A patch of protein surface made mostly of loops, prolines and aliphatic side chains poses a particular problem for a binder. It offers few charges to pair with, and many of its hydrogen-bonding groups belong to the backbone, yet a partner must somehow distinguish it from any other greasy surface. The site considered here, on a phosphatidylethanolamine-binding protein from Bdellovibrionota, is of this kind.

The target sequence, which may be one domain of the protein, is: MRLWTDAISDSGYFDPRYTCDIDNSSPELRWGEPPPETAGFALIADDPDALGGTLTHWVIYNIPKAVSHLPAGIPPQDSLPIGIKQGINSFGKLGYAGPCPPRKDSPHRYQFRLFALSLLPVLPSRLTAEQLVSVLKEYVILETTITGLYQRQVERAG

The starting design, a 64-residue minibinder, is: MTKEEKEDAENDELADKVSNYIVDFIRDGSEKAKKDYKLIKKFVEPNKEVLERAMEKAKEKLRQ

A model of the two together, with the target as the first chain:
């Protein structure tokens, strides 16, 4: 199973458009070649390099098998058409929050983790990443991850 | 059931759901119906078969 996005450059860096520094909107993601027994997908975006542990930036799930991409600019709604749902990120908000590491930090790794699932259980919207993984882990056939780096510019002179 | 038959059934099920958004867009025409249809179209556009089938299903539903 392959996952890709134009939001991560050939150098491996995140396009600032999808970060807190510009539009703070979700990028387009595309995938293909899921395992044959796949019933659908879930996706979690996170930052494992955050102080105090992994921060979740995006929880989106109940994606039908016939859907093979996420368009850019998904709105911060708990319920999307065709039953797709979004959960609560580590900032207490629905949907996508872009990379926003401290300005003094070295680049953080931001991961998009796509899960191919053997079964789509009936789930409410607004789950946290931990709640979602707890229910889905026995149904995960395959996980594919892509990683982008992001570092904010340091404020210069005032 | 073959892999191809399974994928066809999954595409058909999704197309049926998408067709309801098309019907709502045409019959209701509210700002919500327009926004919902625009969003779902973005999700399914790469799967041309689903979108085409959804349009045919919507035509049938609108004749009723």
């Amino acid at each position: 199973m392959r996952l890709w996005t134009d939001a991560i450059s050939d150098s491996g860096y995140f396009d600032p458009r999808y970060t807190c520094d510009i539009d703070n909107s979700s990028p387009e993601l595309r995938w293909g070649e899921p395992p044959p027994e796949t019933a659908g997908f879930a996706l979690i975006a996170d930052d494992p390099d955050a102080l105090g542990g992994t921060l979740t930036h995006w929880v989106i799930y109940n994606i039908p098998k016939a859907v093979s991409h996420l368009p850019a600019g998904i709105p911060p709604q708990d319920s999307l058409p065709i039953g797709i749902k979004q959960g609560i990120n580590s900032f207490g908000k629905l949907g996508y929050a872009g990379p926003c590491p401290p300005r003094k930090d070295s680049p953080h790794r931001y991961q998009f983790r796509l899960f191919a699932l053997s079964l789509l259980p009936v789930l409410p919207s607004r789950l946290t990443a931990e709640q979602l993984v707890s229910v889905l882990k026995e149904y995960v056939i395959l996980e594919t991850t892509i990683t982008g780096l992001y570092q904010r510019q340091v404020e210069r002179a005032g | 059931m073959t892999k191809e038959e399974k994928e066809d059934a999954e595409n058909d099920e999704l197309a049926d759901k998408v067709s309801n958004y098309i019907v709502d867009f045409i019959r209701d025409g509210s700002e919500k119906a327009k926004k919902d249809y625009k969003l779902i179209k973005k999700f399914v556009e790469p799967n041309k078969e689903v979108l085409e089938r959804a349009m045919e299903k919507a035509k049938e539903k609108l004749r009723q």

The structures and affinity effects described here are all computed predictions that only experiments could confirm.

The site includes the target's loop residues P64 to P71, I74, P75 and Q77, and its strand residues L80, P81 and I84, with I82 in a loop between them. The binder meets it with two helices and the loop after helix 2. Each variant is compared with the parent sequence, meaning the best design up to that point.

V44L changes a residue in binder helix 2 whose valine has no consistent contact with the target. The variant is expected to enhance affinity and becomes the parent sequence. Leucine just reaches target A66 and V67, while binder D36 gains contact with target P81 and binder L14 loses contact with target A66. The longer side chain may fill space that valine leaves open.

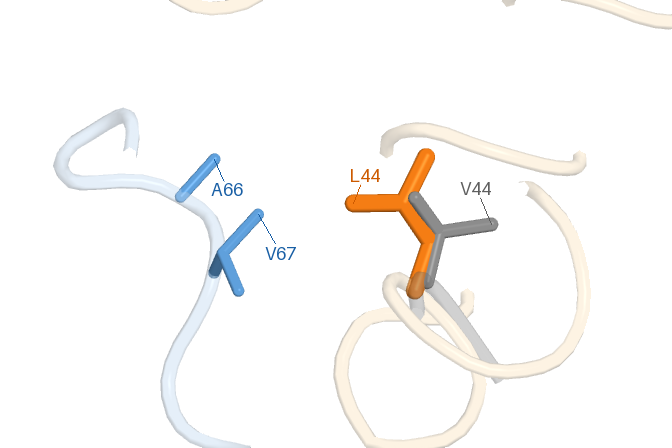
V44L beside target A66 and V67, with the old side chain in gray, the new one in orange and target residues in blue. These views use one predicted model apiece and draw its polar contacts as dashes; the text goes by what most predictions agree on, which may be fewer bonds.

F43S replaces a helix 2 phenylalanine that lies against target L70, P71, I74 and I84. Reduced affinity is expected, so the parent sequence stays. Serine only grazes target V67, S68, H69 and P71. Binder L44 gains packing against target V67, but this apparently cannot make up for the nonpolar surface that the ring buries.

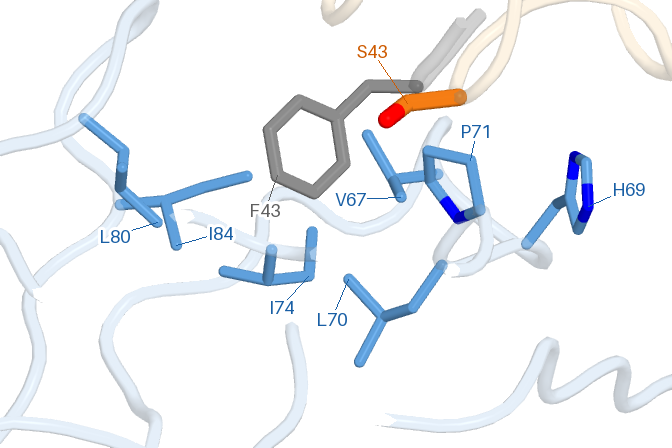
F43S among target V67, H69, L70, P71, I74, L80 and I84.

F43Y adds a hydroxyl to the same ring in its hydrophobic cluster. Affinity is expected to be about the same, and phenylalanine is retained. Tyrosine contacts target V67, L70, P71, I82 and I84, and binder E45 forms a salt bridge with target R30. The aromatic ring seems to do the work, with no net benefit from the hydroxyl.

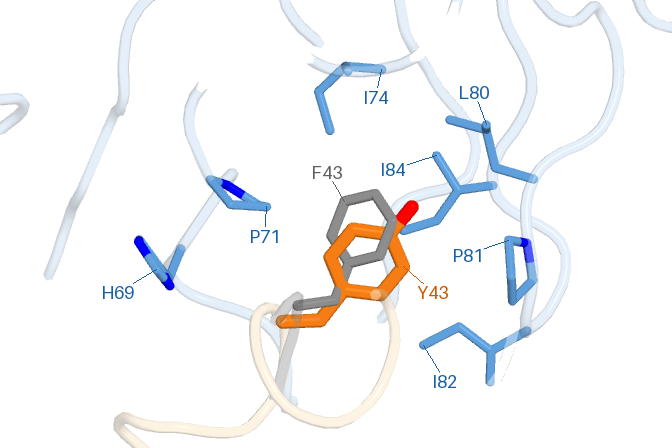
F43Y with target H69, P71, I74, L80, P81, I82 and I84.

I40V trims one carbon from a helix 2 residue resting on target P81 and I82. This change is expected to enhance affinity and is carried forward. Valine touches the same two residues, so the contacts alone do not explain the gain. The smaller side chain may simply fit the space more comfortably.

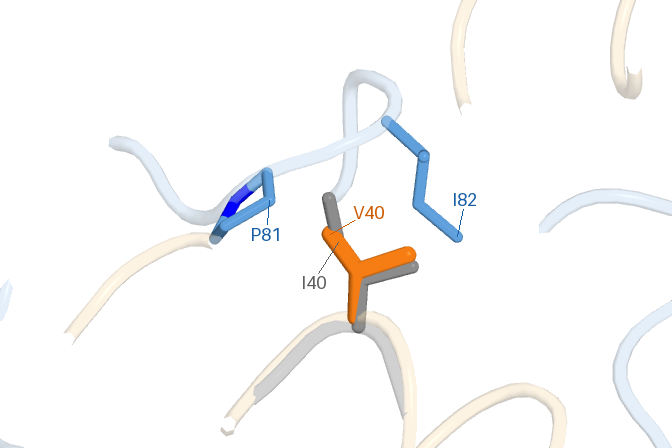
I40V against target P81 and I82.

In the binder's loop, E45V replaces a glutamate that only brushes target H69. It is expected to reduce affinity and is set aside. Valine finds no lasting partner, and binder F43 loses a contact with target L80 that it makes in the parent sequence. A nonpolar residue may be poorly suited to this peripheral position.

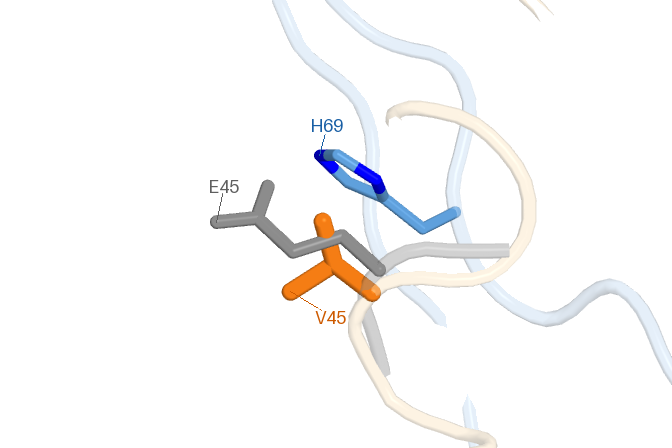
E45V near target H69.

F43N puts an amide in place of the binder ring that now contacts target V67, L70, P71, I74, L80 and I84. A large reduction in affinity is expected, and the parent sequence stands. No reliable bound arrangement emerges, so new contacts cannot be assigned. Asparagine would probably give up the ring's packing and also pay to shed water in nonpolar surroundings.

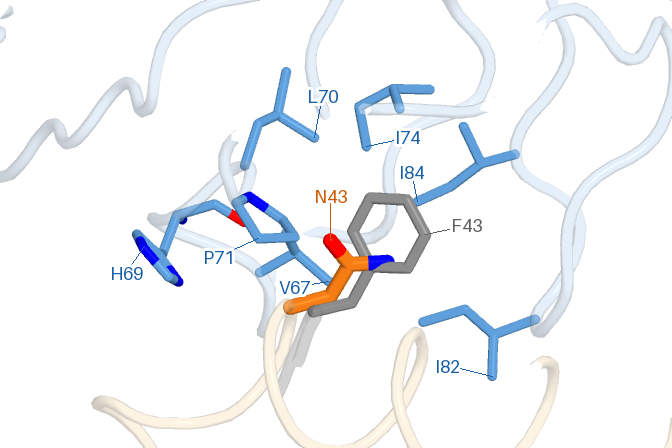
F43N with target V67, H69, L70, P71, I74, I82 and I84.

One turn earlier in helix 2, L39N changes a leucine that spans target P75 and P81. The variant is expected to reduce affinity sharply and is dropped. Here too the binder cannot be placed with confidence. Proline rings present hydrocarbon faces and have no backbone NH, which likely makes them much better partners for leucine than for an amide.

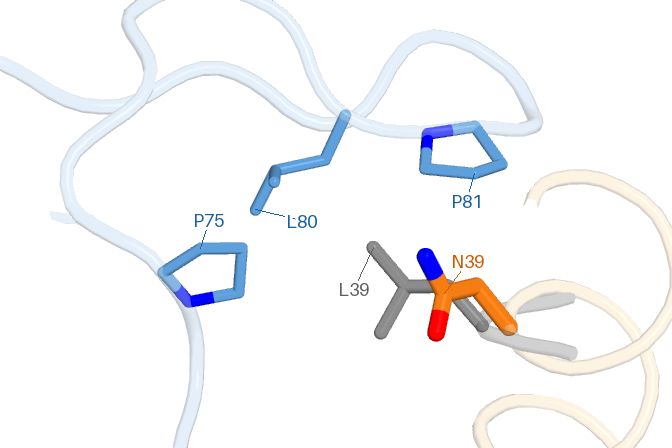
L39N with target P75, L80 and P81.

N47K replaces a binder loop asparagine that hydrogen-bonds to the backbone of target A66. Affinity is expected to fall, so asparagine stays. Lysine makes only glancing contact with A66, and binder F43 loses target L80. The short amide probably has a reach and direction that a long, flexible amine does not reproduce.

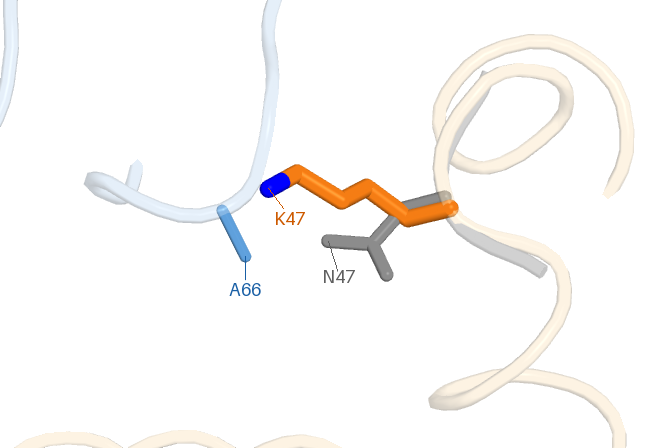
N47K beside target A66.

V40G removes the binder side chain that sits on target P81 and I82. The change is expected to reduce affinity and is not kept. Glycine scarcely reaches either residue, and the contacts of helix 1 shift. Binder Y21 loses its packing on target P81 and its hydrogen bond to target I82, binder L14 trades target I82 for A66, and binder F25 picks up target P81. Taken with I40V, this suggests an optimum size near valine, although glycine may also loosen the helix.

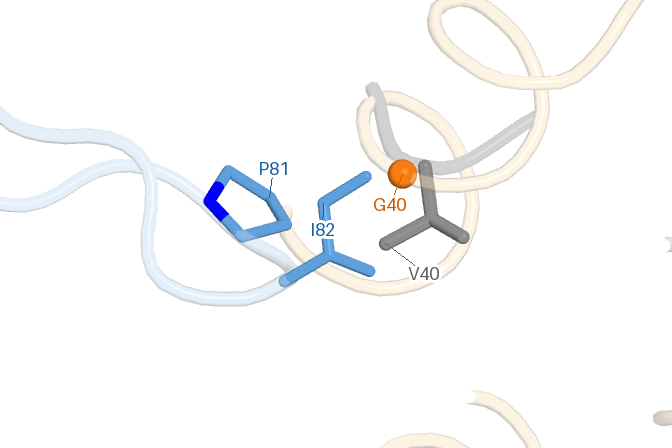
V40G against target P81 and I82.

E45W brings a large aromatic group to the binder loop, where glutamate lightly touches target H69. The expected result is reduced affinity, and the parent sequence is unchanged. Tryptophan both packs against H69 and hydrogen-bonds to it, but binder F43 loses target L80, as it does with E45V. One reading is that new contacts at the rim do not repay a disturbance at the center.

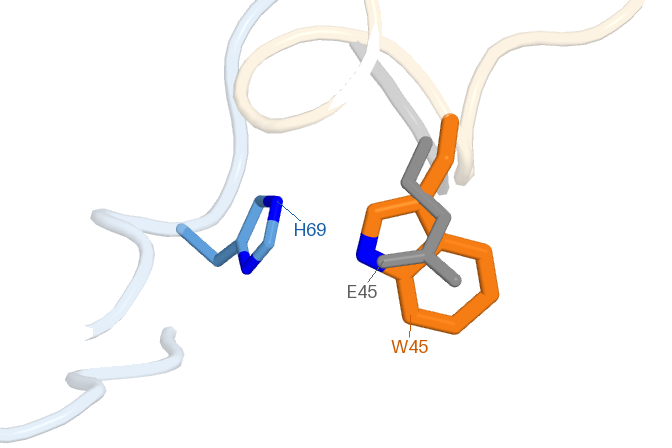
E45W near target H69.

K42P alters a helix 2 lysine that lies against target P71 and hydrogen-bonds through its own backbone to target H69. It is expected to reduce affinity greatly and is discarded. Both local contacts survive, but binder Y21 loses its hydrogen bond to target I82, and binder D36 and V40 lose packing on target P81 and I82, respectively. Proline may distort the helix and so unsettle the wider interface.

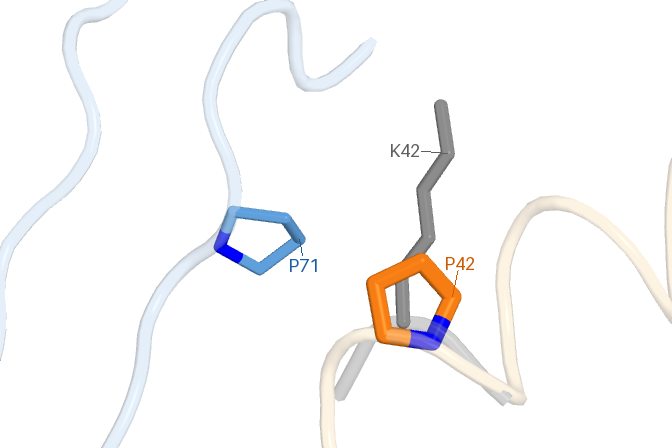
K42P beside target P71.

L44K introduces a charge where the binder's leucine, in the current parent sequence, nestles against target A66 and I82. A steep loss of affinity is expected, so leucine remains. The prediction yields no trustworthy binding geometry. The likely difficulty is the cost of burying an ammonium group among nonpolar side chains.

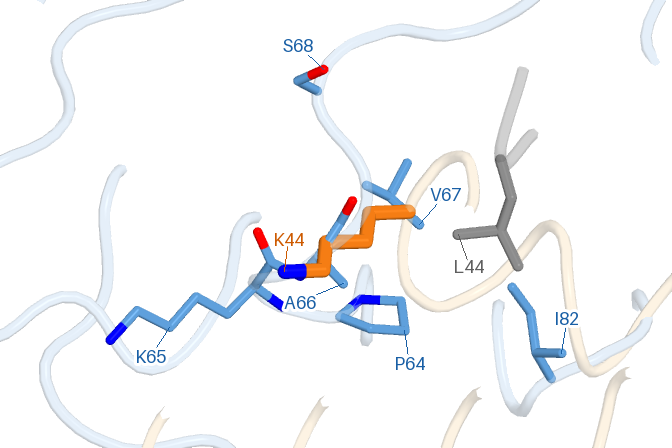
L44K laid onto the earlier design's pose, with target P64, K65, A66, V67, S68 and I82.

F43V substitutes a smaller hydrophobe for the binder ring that reaches across target V67, L70, P71, I74, L80 and I84. This variant is expected to reduce affinity and is not adopted. Valine keeps only V67 and P71, while binder L39 gains target L80. Since tyrosine is tolerated and serine, asparagine and valine are not, the position appears to need the breadth of an aromatic ring.

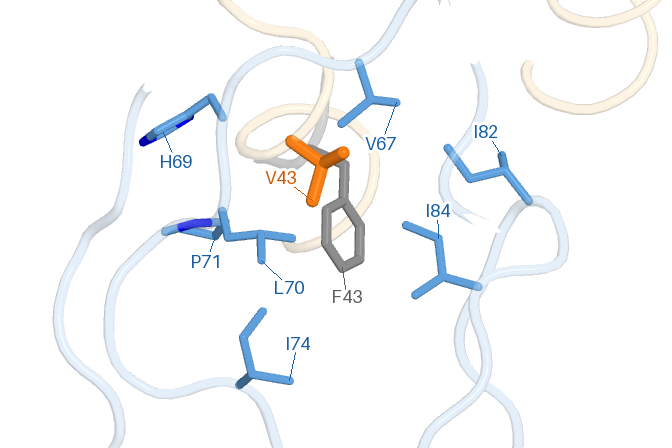
F43V among target V67, H69, L70, P71, I74, I82 and I84.

P46T changes a binder loop proline that leans on target H69. Little difference in affinity is expected, and proline is kept. Threonine instead hydrogen-bonds to target S68. Binder F43 gains target I82, and binder E45 packs against target H69 but also approaches the like charge of target E28. These gains and costs may roughly cancel.

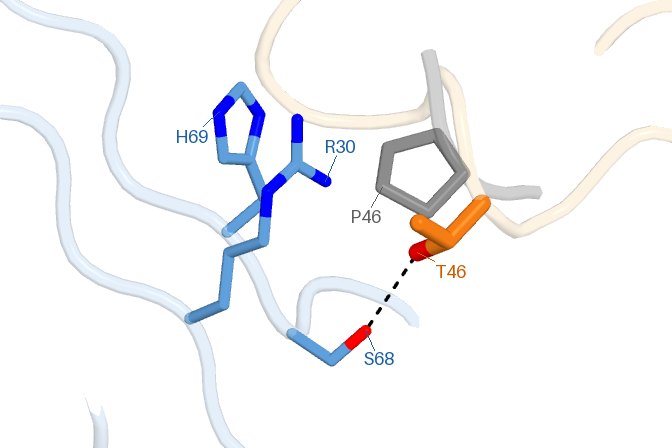
P46T with target R30, S68 and H69.

K42I places a branched hydrophobe at the binder position that contacts target P71 and bonds through its backbone to target H69. Affinity is expected to drop markedly, leaving the parent sequence in place. Isoleucine preserves both interactions, and binder F43 exchanges target L80 for I82, which hardly explains so large an effect. With proline also disfavored, lysine's charge or flexibility may matter in a way the contacts do not reveal.

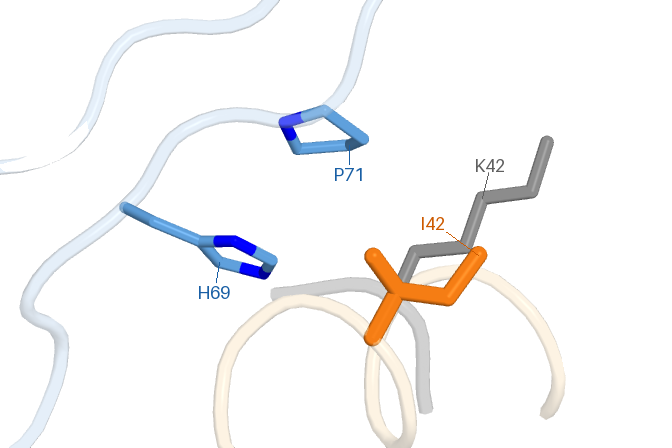
K42I beside target H69 and P71.

On helix 1, L14F enlarges a leucine that touches target I82. The change is expected to enhance affinity and joins the parent sequence. Phenylalanine keeps I82 and extends to target P64 and A66, while binder F43 also gains I82. The broader ring probably covers nonpolar surface that leucine cannot span at once.

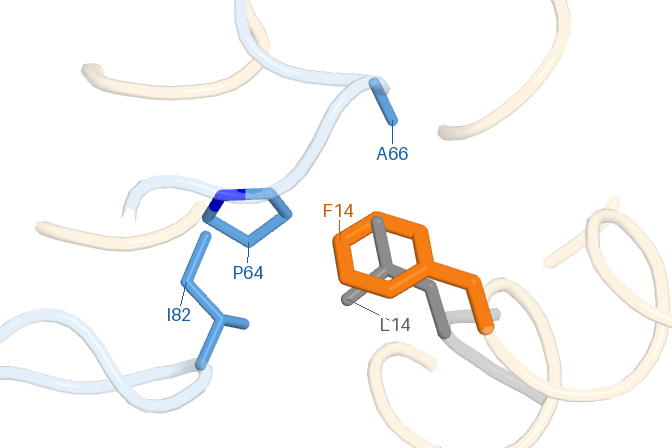
L14F against target P64, A66 and I82.

D36F replaces a helix 2 aspartate that abuts target P81. It is expected to reduce affinity and is left behind. Phenylalanine contacts the same proline and finds no additional partner. The variant may therefore exchange a well-solvated carboxylate for a ring that remains largely exposed.

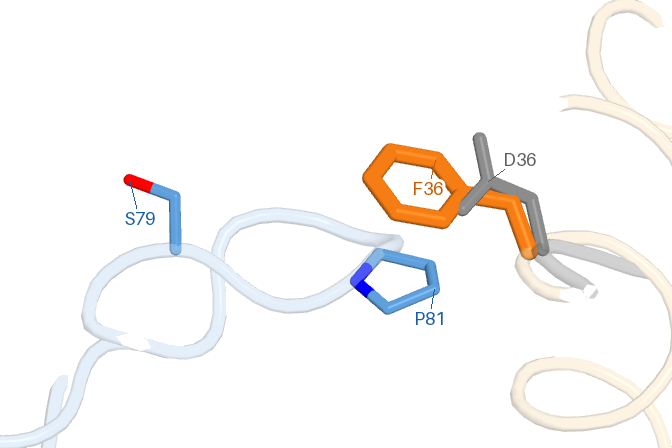
D36F with target S79 and P81.

D36E lengthens that same aspartate beside target P81 while preserving its charge. Expected affinity is essentially unchanged, so aspartate stays. Glutamate maintains the contact with P81, though binder F43 loses target I82. Together with D36F, this suggests that polarity or charge matters more here than exact length.

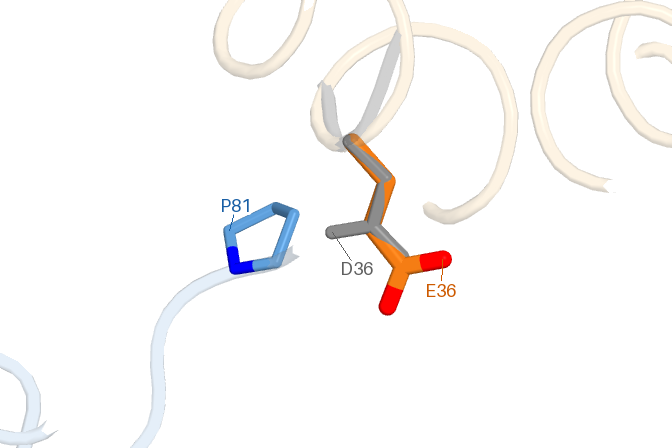
D36E beside target P81.

Y21V changes a helix 1 tyrosine that covers target P81 and I82 and hydrogen-bonds to the I82 backbone. Reduced affinity is expected, and tyrosine is retained. Valine has no persistent contact with the target. In addition, binder F43 loses target L80 and I82, and binder L44 loses target A66. Tyrosine's length and hydrogen bond plausibly help to seat both helices.

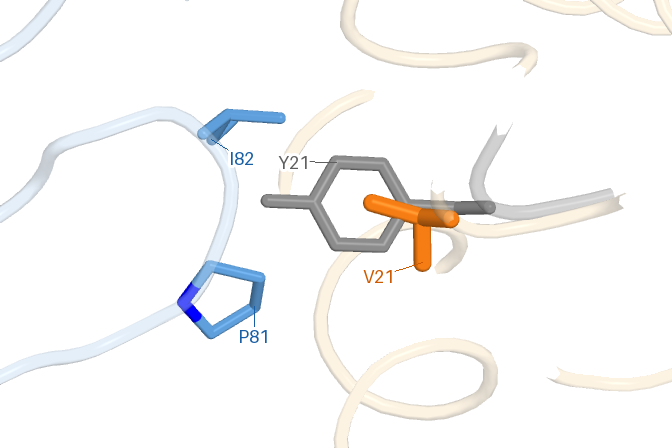
Y21V with target P81 and I82.

The best design overall carries L14F+I40V+V44L. Its interface is predicted with confidence, and together its changes are expected to enhance affinity greatly over the starting design.

Its sequence is: MTKEEKEDAENDEFADKVSNYIVDFIRDGSEKAKKDYKLVKKFLEPNKEVLERAMEKAKEKLRQ

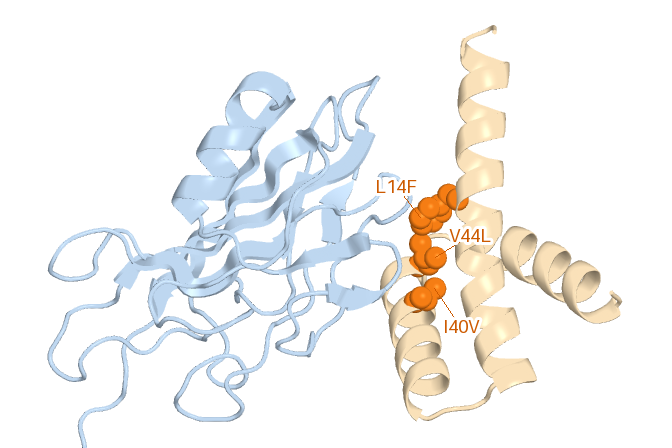
The whole final complex, with the target in pale blue, the binder in pale orange and the side chains changed by L14F+I40V+V44L as orange spheres.

For this target, the predictions favor a closely fitted nonpolar face centered on an aromatic ring at binder position 43, where phenylalanine meets target V67, L70, P71, I74, L80, I82 and I84, and tyrosine does about as well. Around it they favor leucine at 39 across target P75 and P81, a compact valine at 40 on target P81 and I82, leucine at 44 beside target A66, and phenylalanine at 14 over target P64, A66 and I82. Binder Y21 and N47 add hydrogen bonds to the target backbone at I82 and A66, and binder K35, which is not varied, bonds to target Q77.

At the binder's rim, the predictions favor keeping lysine at 42, glutamate at 45 and either acidic residue at 36, while position 46 accepts proline or threonine. They argue against small polar or charged side chains in the hydrophobic center, shrinking the aromatics at 21 and 43, glycine at 40, and proline at 42. They also argue against making the rim greasier, since the hydrophobic replacements tried at 36, 42 and 45 all lower the expected affinity.